The target is a HicB-like antitoxin domain protein from Polynucleobacter, and the sequence used may be just one domain of it. Its site spans β-strands, a loop and the adjoining helical surface. The binder is a 122-residue nanobody, numbered sequentially rather than by an antibody scheme. All structures and outcomes here are predictions, with no binding measurements behind them.

Target sequence: MIQYPATLMRDGDYILVTFKDVPEAITFGETEKDALEKAVEALETALSFYVEANKDFPRPSIMTSGEKMVCVLETNIYSIRQAQNSS

Starting nanobody: QVQLQESGGGLVQAGGSLRLSCAASGRYNGDGFNGWFRQAPGKEREFVAAVDMGGDRTYNADSVKGRFTISRDNAKNTVSLQMNSLKPEDTAVYYCAASGDDDDGGGFLAYWGQGTQVTVSS

A model of the two together, with the target as the first chain:
Amino acid sequence: MIQYPATLMRDGDYILVTFKDVPEAITFGETEKDALEKAVEALETALSFYVEANKDFPRPSIMTSGEKMVCVLETNIYSIRQAQNSS
Amino acid sequence: QVQLQESGGGLVQAGGSLRLSCAASGRYNGDGFNGWFRQAPGKEREFVAAVDMGGDRTYNADSVKGRFTISRDNAKNTVSLQMNSLKPEDTAVYYCAASGDDDDGGGFLAYWGQGTQVTVSS
């Protein structure tokens, strides 16, 4: 299990989610719950490209005030790469 | 394949302004997000600003709110970052990024430019 802090920015009806350690992962949702659910998928996808590129995963930063930790499973990350590589 | 090319970087005095531009070439429909990120020496790449296609929404990191404005010209396939009231701590390599062409809401920034240096002297 790997965790990264996420920053949530509300702008009107939408919440943008960014990750300071994984800038490739970006998404939005209409509620905090929706945004964080989509953030798991975005983070898994972004980290799967780190695997494809033979790059180490970024070191997670310490969570600061206003951030939320988003957890992803390494098995999910590797499963994305296996499916794409078999195509 | 999409290629992103940043331009407009350079050396500027504190308090000054610069306008960065990002031009996209290749097969790119412009859906999803476009954004600007920056990386200062010895630091991780950080989010600066983003604009989404579907909602005309812009998002700014707190550190640049009120000073930087992101905008998009869909006809020219360009994204710009107007940077005003520049400070020495804005010194960094600035990268343009874009989500993939089948992404209609965001999720993953698949394309990245090579970066343009912005240096703000005091």

At the start, binder F33, F47, R57 and Y59 cover the target's strands around Y14, L16 and F28. In CDR3, G107 and L109 form backbone hydrogen bonds with target I26 and E24, while F108 reaches the helix at target A46 and F49. Framework F37, R45 and W112 surround target P23. Each candidate is built on the running best and compared with it.

The first candidate, R57I with F108Y, ranks about the same as the start, which remains the running best. In CDR2, I57 keeps arginine's contact with target Y14 and adds D11. Y108 still lies against target E24, T45 and F49, though no longer A46. Both replacements largely preserve the packing, which may explain the tie.

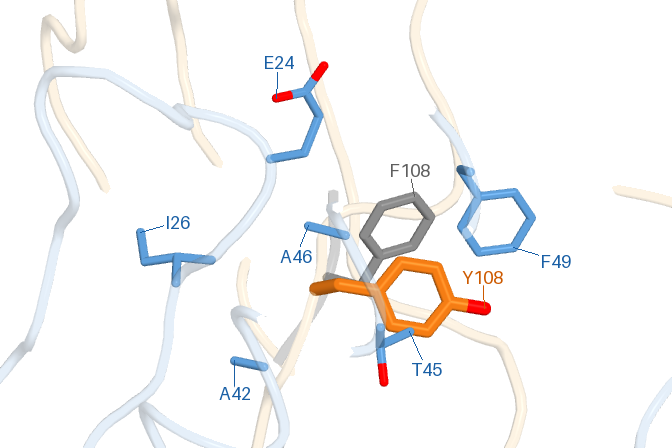
F108Y beside target E24, T45, A46 and F49, with the old side chain gray, the new one orange and target residues blue. Throughout, dashed lines are the polar contacts of just the one model drawn; the text follows the consensus of the predictions, so the two can differ.

A50N with R57L is computed to be strongly unfavorable. Binder A50 only grazes target I26, and R57 rests on target Y14. The mutant cannot be placed reliably on the target, so there are no new contacts to explain the drop.

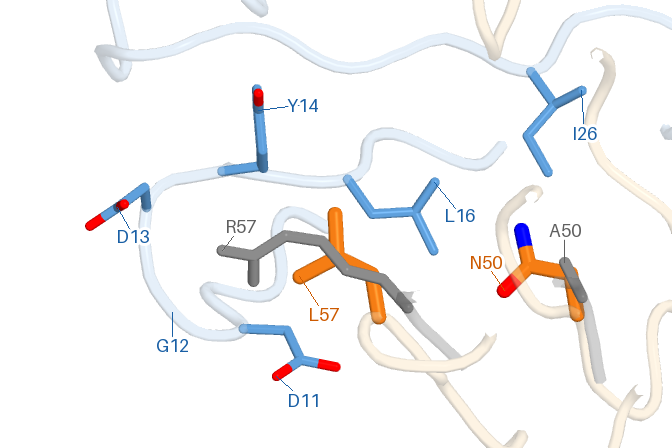
A50N and R57L with target D11, Y14, L16 and I26.

Y59I with L109F ranks worse. These mutations replace the CDR2 ring lying on target D11 and L16 and the CDR3 leucine lying on target E24 and I26. The binding geometry is again uncertain, leaving the cause open.

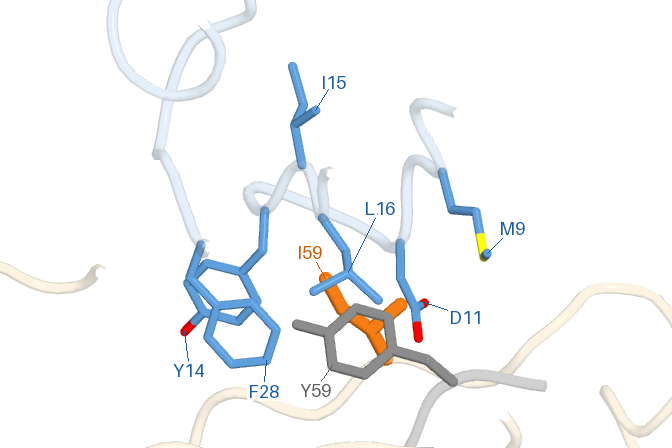
Y59I with target D11, Y14, L16 and F28.

Combining Y59R, F108L and L109Y is predicted to diminish binding sharply. The original side chains touch the target's strands, loop and helix, so much of the interface changes at once. No dependable model of the complex emerges to show which change matters.

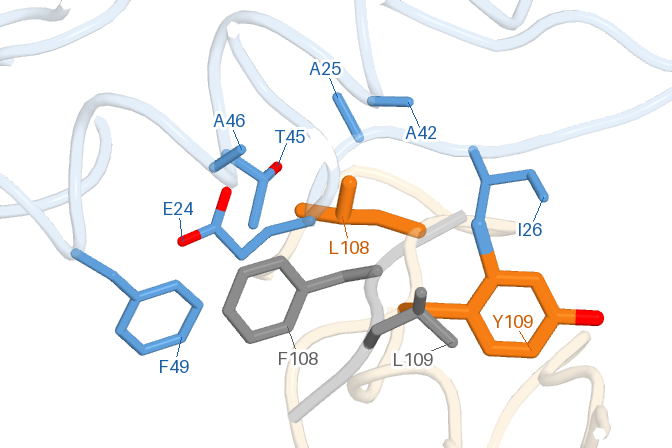
F108L and L109Y with target E24, I26, A46 and F49.

Y59F with G107Y ranks better and becomes the running best. Without its hydroxyl, the ring at binder 59 keeps target D11 and L16 and also reaches Y14 and F28. Y107 retains glycine's backbone hydrogen bond to target I26 and adds a side chain over I26 and F28, while binder R57 also picks up F28. Fuller burial of this hydrophobic strand surface is a likely reason, though either mutation could be responsible.

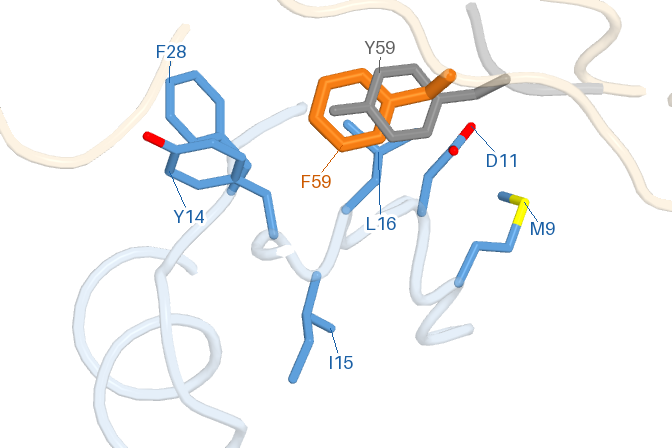
Y59F with target D11, Y14, L16 and F28.

The candidate carrying F59L and Y107I is computed to be unfavorable. L59 holds target D11 and L16 but falls short of Y14 and F28. I107 keeps the same partners as tyrosine, including the backbone bond, so the contacts point more toward the loss of the ring at 59.

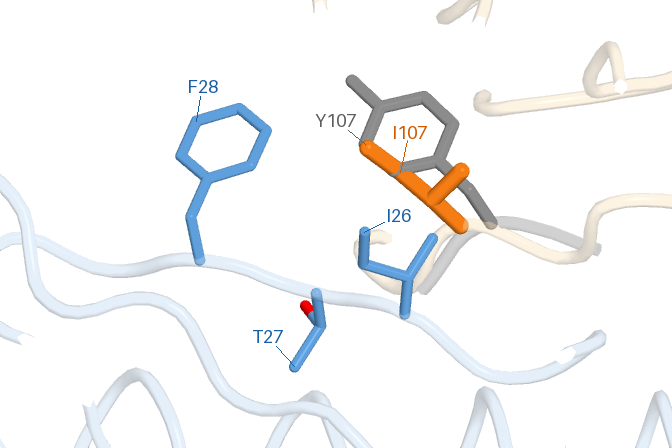
Y107I with target I26, T27 and F28.

Together, G55I and F108Y are predicted to boost binding, and both are carried forward. G55 in CDR2 has no stable contact, whereas I55 lays a branched hydrocarbon against target Y14 and F28. Y108 touches target E24, A46 and F49 just as phenylalanine does. Binder R57 gives up target F28, and F47 gains I26. The new packing at 55 is the more plausible source of the gain, but it is not tested alone.

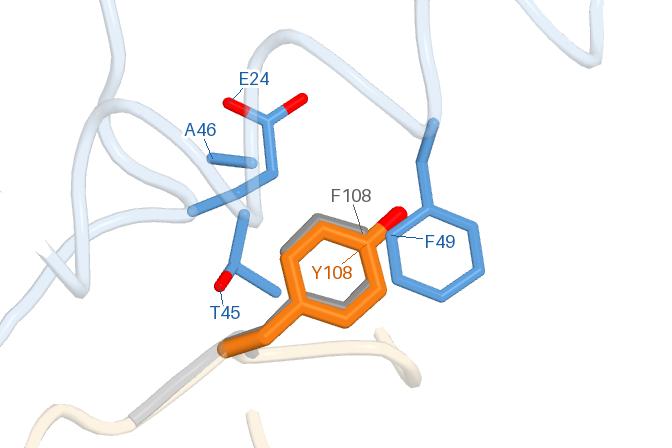
F108Y with target E24, T45, A46 and F49.

Y108S with L109F ranks far worse. S108 hydrogen-bonds to the target backbone at A42 and A46 and stays near F49, but loses E24. F109 keeps its backbone bond to target E24 without packing against that residue. Framework E44 also loses target K20 and S61. The new hydrogen bonds apparently cannot make up for the lost packing.

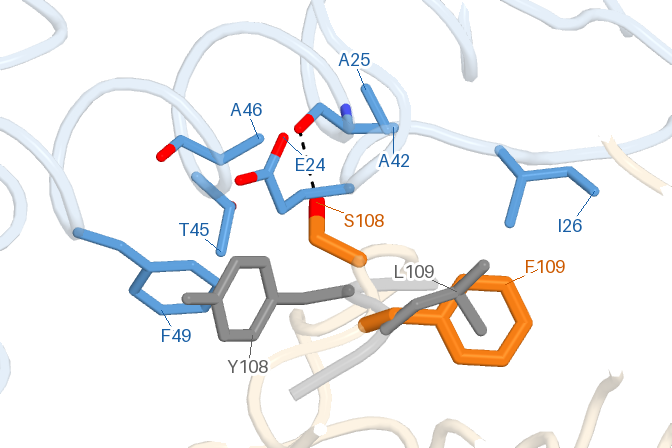
Y108S and L109F with target E24, I26, A42, A46 and F49.

The combination of T58G, G105D and L109P is predicted to diminish binding. Proline has no backbone NH, and P109 loses both the hydrogen bond to target E24 and the contact with I26. Binder 105 shifts from skimming target T27, K38 and E41 to touching F49, and F33 comes away from target L16, I26 and F28. Position 58 stays marginal. The pattern suggests a binder displaced along the site.

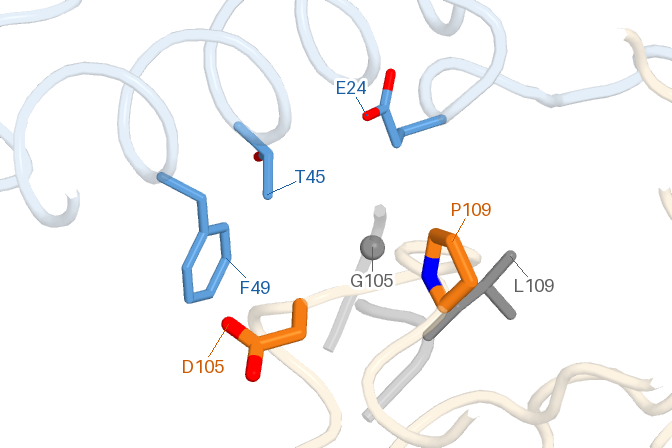
G105D and L109P with target E24, T45 and F49, the old binder laid onto the new pose.

F59L with L109M is computed to be highly unfavorable. Leucine at 59 again misses target Y14 and F28. M109 keeps the partners of L109, but nearby Y107 slips from target I26 and F28 onto T27, and binder F33 loses target L16. Thinner coverage of the hydrophobic strand face probably contributes.

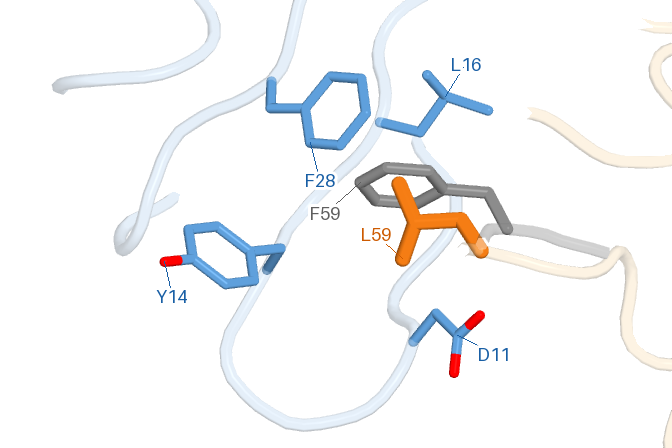
F59L with target D11, Y14, L16 and F28.

Pairing F33R with G105D ranks worse. In CDR1, F33 covers target L16, I26 and F28, while R33 keeps only F28 and brings a charge to a nonpolar patch. D105 makes only glancing contact with target K38 and E41. Binder F59 also loses target F28, and Y108 loses E24. Either new charge could be at fault.

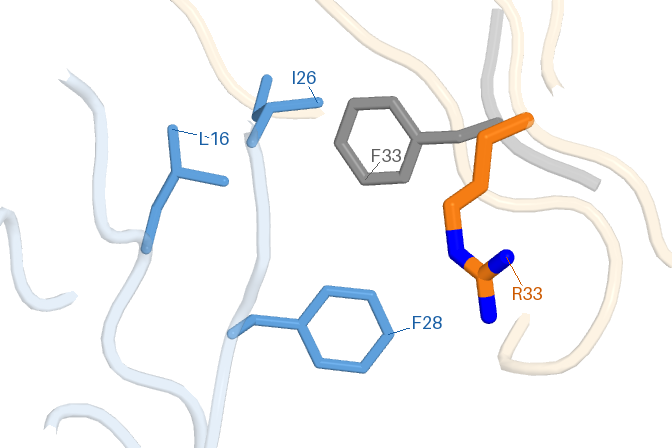
F33R with target L16, I26 and F28.

D52G, F59L and Y108S together are predicted to diminish binding greatly. Each shrinks a contacting side chain: G52 no longer reaches target F28, L59 loses Y14 and F28, and S108 touches only T45 in place of E24, A46 and F49. Losing packing on both strands and helix is a reasonable explanation.

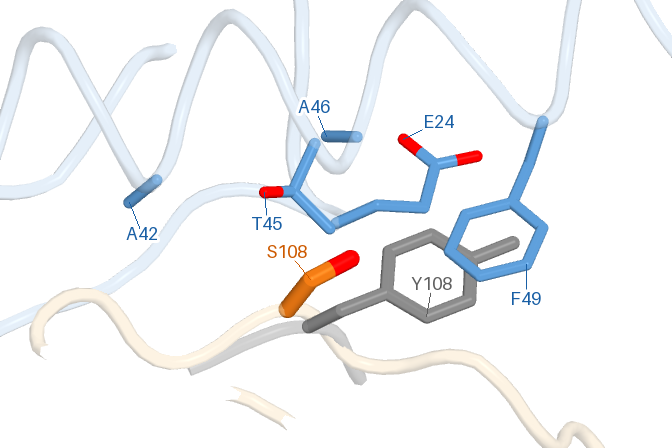
Y108S with target E24, T45, A46 and F49.

The next candidate, R57V with L109F, is computed to be unfavorable. In the running best, R57 forms a salt bridge with target D11 and a hydrogen bond to its backbone. Valine can do neither and keeps only target Y14. F109 again retains the backbone bond to target E24 but stops packing on it. The salt bridge may help, although the earlier tie with R57I argues against its being essential.

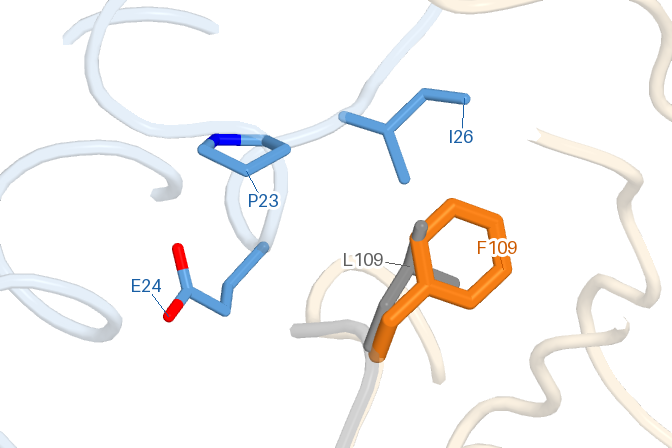
L109F with target P23, E24 and I26.

F33S, D52I and M53W together rank better, giving a new running best. S33 gives up the ring's contacts with target L16, I26 and F28, leaving only a faint touch on I26. I52 replaces a carboxylate beside target F28 with a hydrocarbon that covers both F28 and L16, so it may take over the role of F33 in the space serine frees. Neither methionine nor tryptophan at 53 contacts the target consistently, and the contribution of that mutation is unknown.

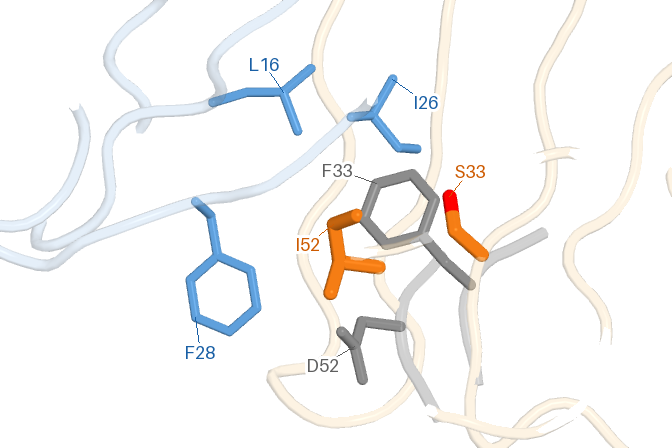
F33S and D52I with target L16, I26 and F28.

The set I52Q, R57K and L109I is predicted to diminish binding substantially. Polar Q52 keeps target F28 but loses L16, while K57 preserves the salt bridge to target D11. I109 keeps leucine's partners, yet Y107 loses its backbone bond and packing with target I26, and Y108 loses E24. Branching close to the backbone at 109 may disturb how CDR3 pairs with the target.

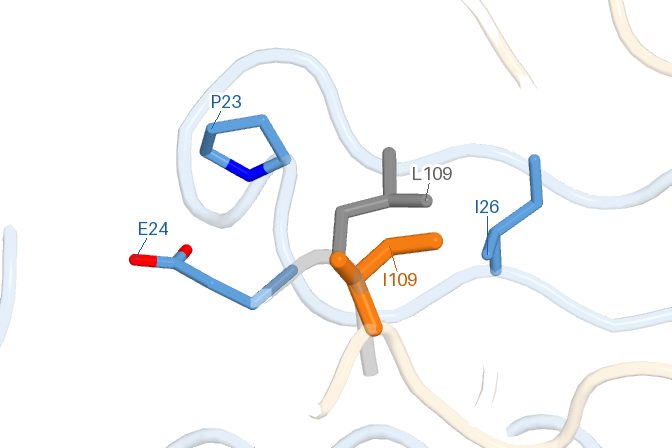
L109I with target P23, E24 and I26.

S33W, I52E and T58Y rank far worse as a group. W33 spreads across target L16, I26, T27 and F28, but E52 loses L16 and binder Y107 trades packing on I26 for T27. Y58, like threonine, hardly reaches target D11. Crowding by tryptophan or a charge beside target F28 could outweigh the added contacts.

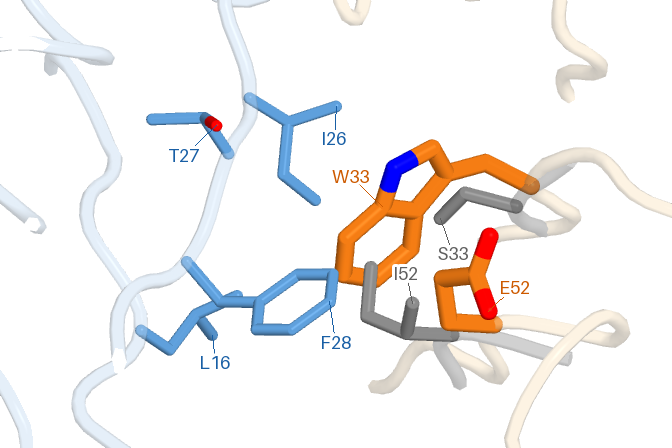
S33W and I52E with target L16, I26, T27 and F28.

R57Y with F59Y is computed to be strongly unfavorable. Y57 lies against target D11 and Y14 but cannot form the salt bridge. F59 in the running best touches target M9, D11, Y14 and L16; with the hydroxyl restored it loses M9, and binder I52 loses L16. Both the lost charge pair and the looser packing may matter.

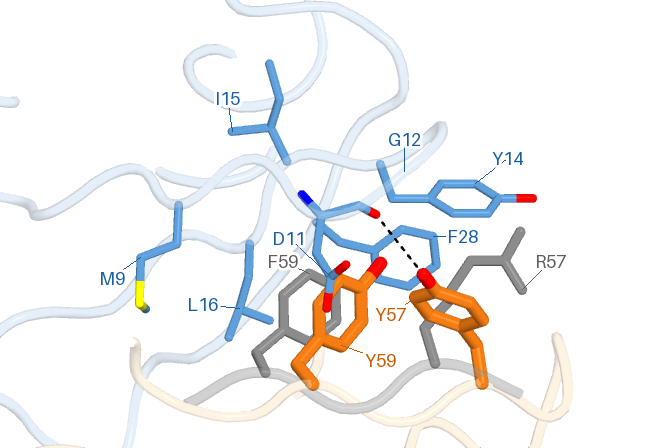
R57Y and F59Y with target M9, D11, Y14 and L16.

Introducing G105D and L109V is predicted to diminish binding by a wide margin. Where glycine only brushes the surface, D105 puts a negative charge near target E41, which is likely repulsive. The shorter V109 keeps its backbone bond to target E24 but no longer reaches I26. As in the L109I candidate, Y107 loses its backbone bond to target I26.

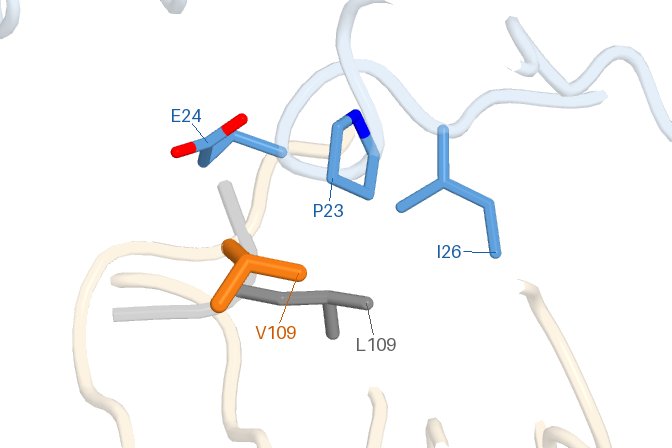
L109V with target P23, E24 and I26.

I55V, F59Y and L109M together rank far worse. V55 still touches target Y14 and F28, and M109 keeps E24 and I26. The visible loss is at Y59, which leaves target M9 and Y14, consistent with a hydroxyl fitting poorly there. The contacts do not fully account for the size of the drop.

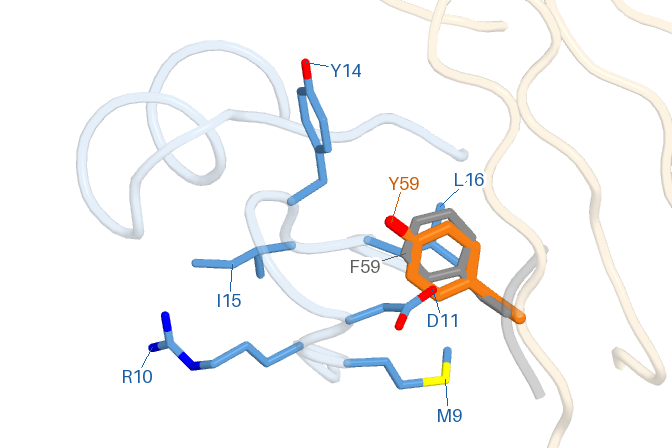
F59Y with target M9, D11, Y14 and L16.

The best design overall carries F33S, D52I, M53W, G55I, Y59F, G107Y and F108Y. It ranks far better than the start, and its predicted interface is moderately confident.

Final nanobody: QVQLQESGGGLVQAGGSLRLSCAASGRYNGDGSNGWFRQAPGKEREFVAAVIWGIDRTFNADSVKGRFTISRDNAKNTVSLQMNSLKPEDTAVYYCAASGDDDDGGYYLAYWGQGTQVTVSS

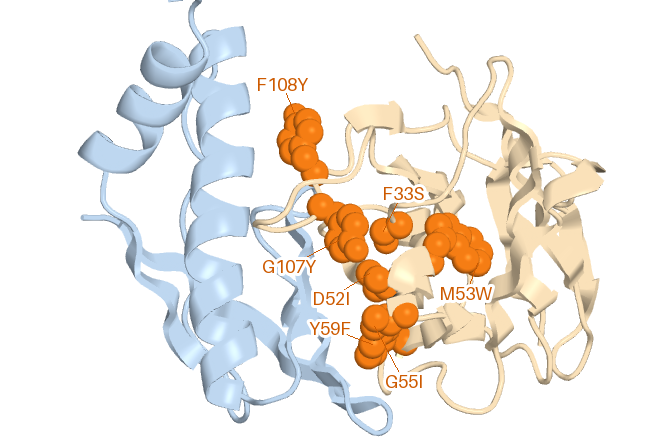
The final complex, with the target pale blue, the binder pale orange and side chains that differ from the start as orange spheres.

The predictions favor close hydrophobic coverage of target M9, Y14, L16, I26 and F28. On the binder, that means phenylalanine at 59, isoleucine at 52 and 55, and tyrosine at 107, with a small residue at 33 accompanying I52. R57 supplies a salt bridge to target D11 at the edge of this patch. In CDR3, the favored arrangement keeps backbone hydrogen bonds from 107 and 109 to target I26 and E24, with leucine at 109 and an aromatic ring at 108 against target A46 and F49. Framework F47 lies on the strands, while F37 and W112 cover target P23.

The predictions disfavor replacing L109, exchanging F59 for leucine or tyrosine, putting glutamine or glutamate in place of I52, shrinking 108 to serine, and placing aspartate at 105 near target E41. Every candidate carries several mutations, so these preferences are inferred from combinations, and the ones that recur, at binder 59 and 109, have the most support.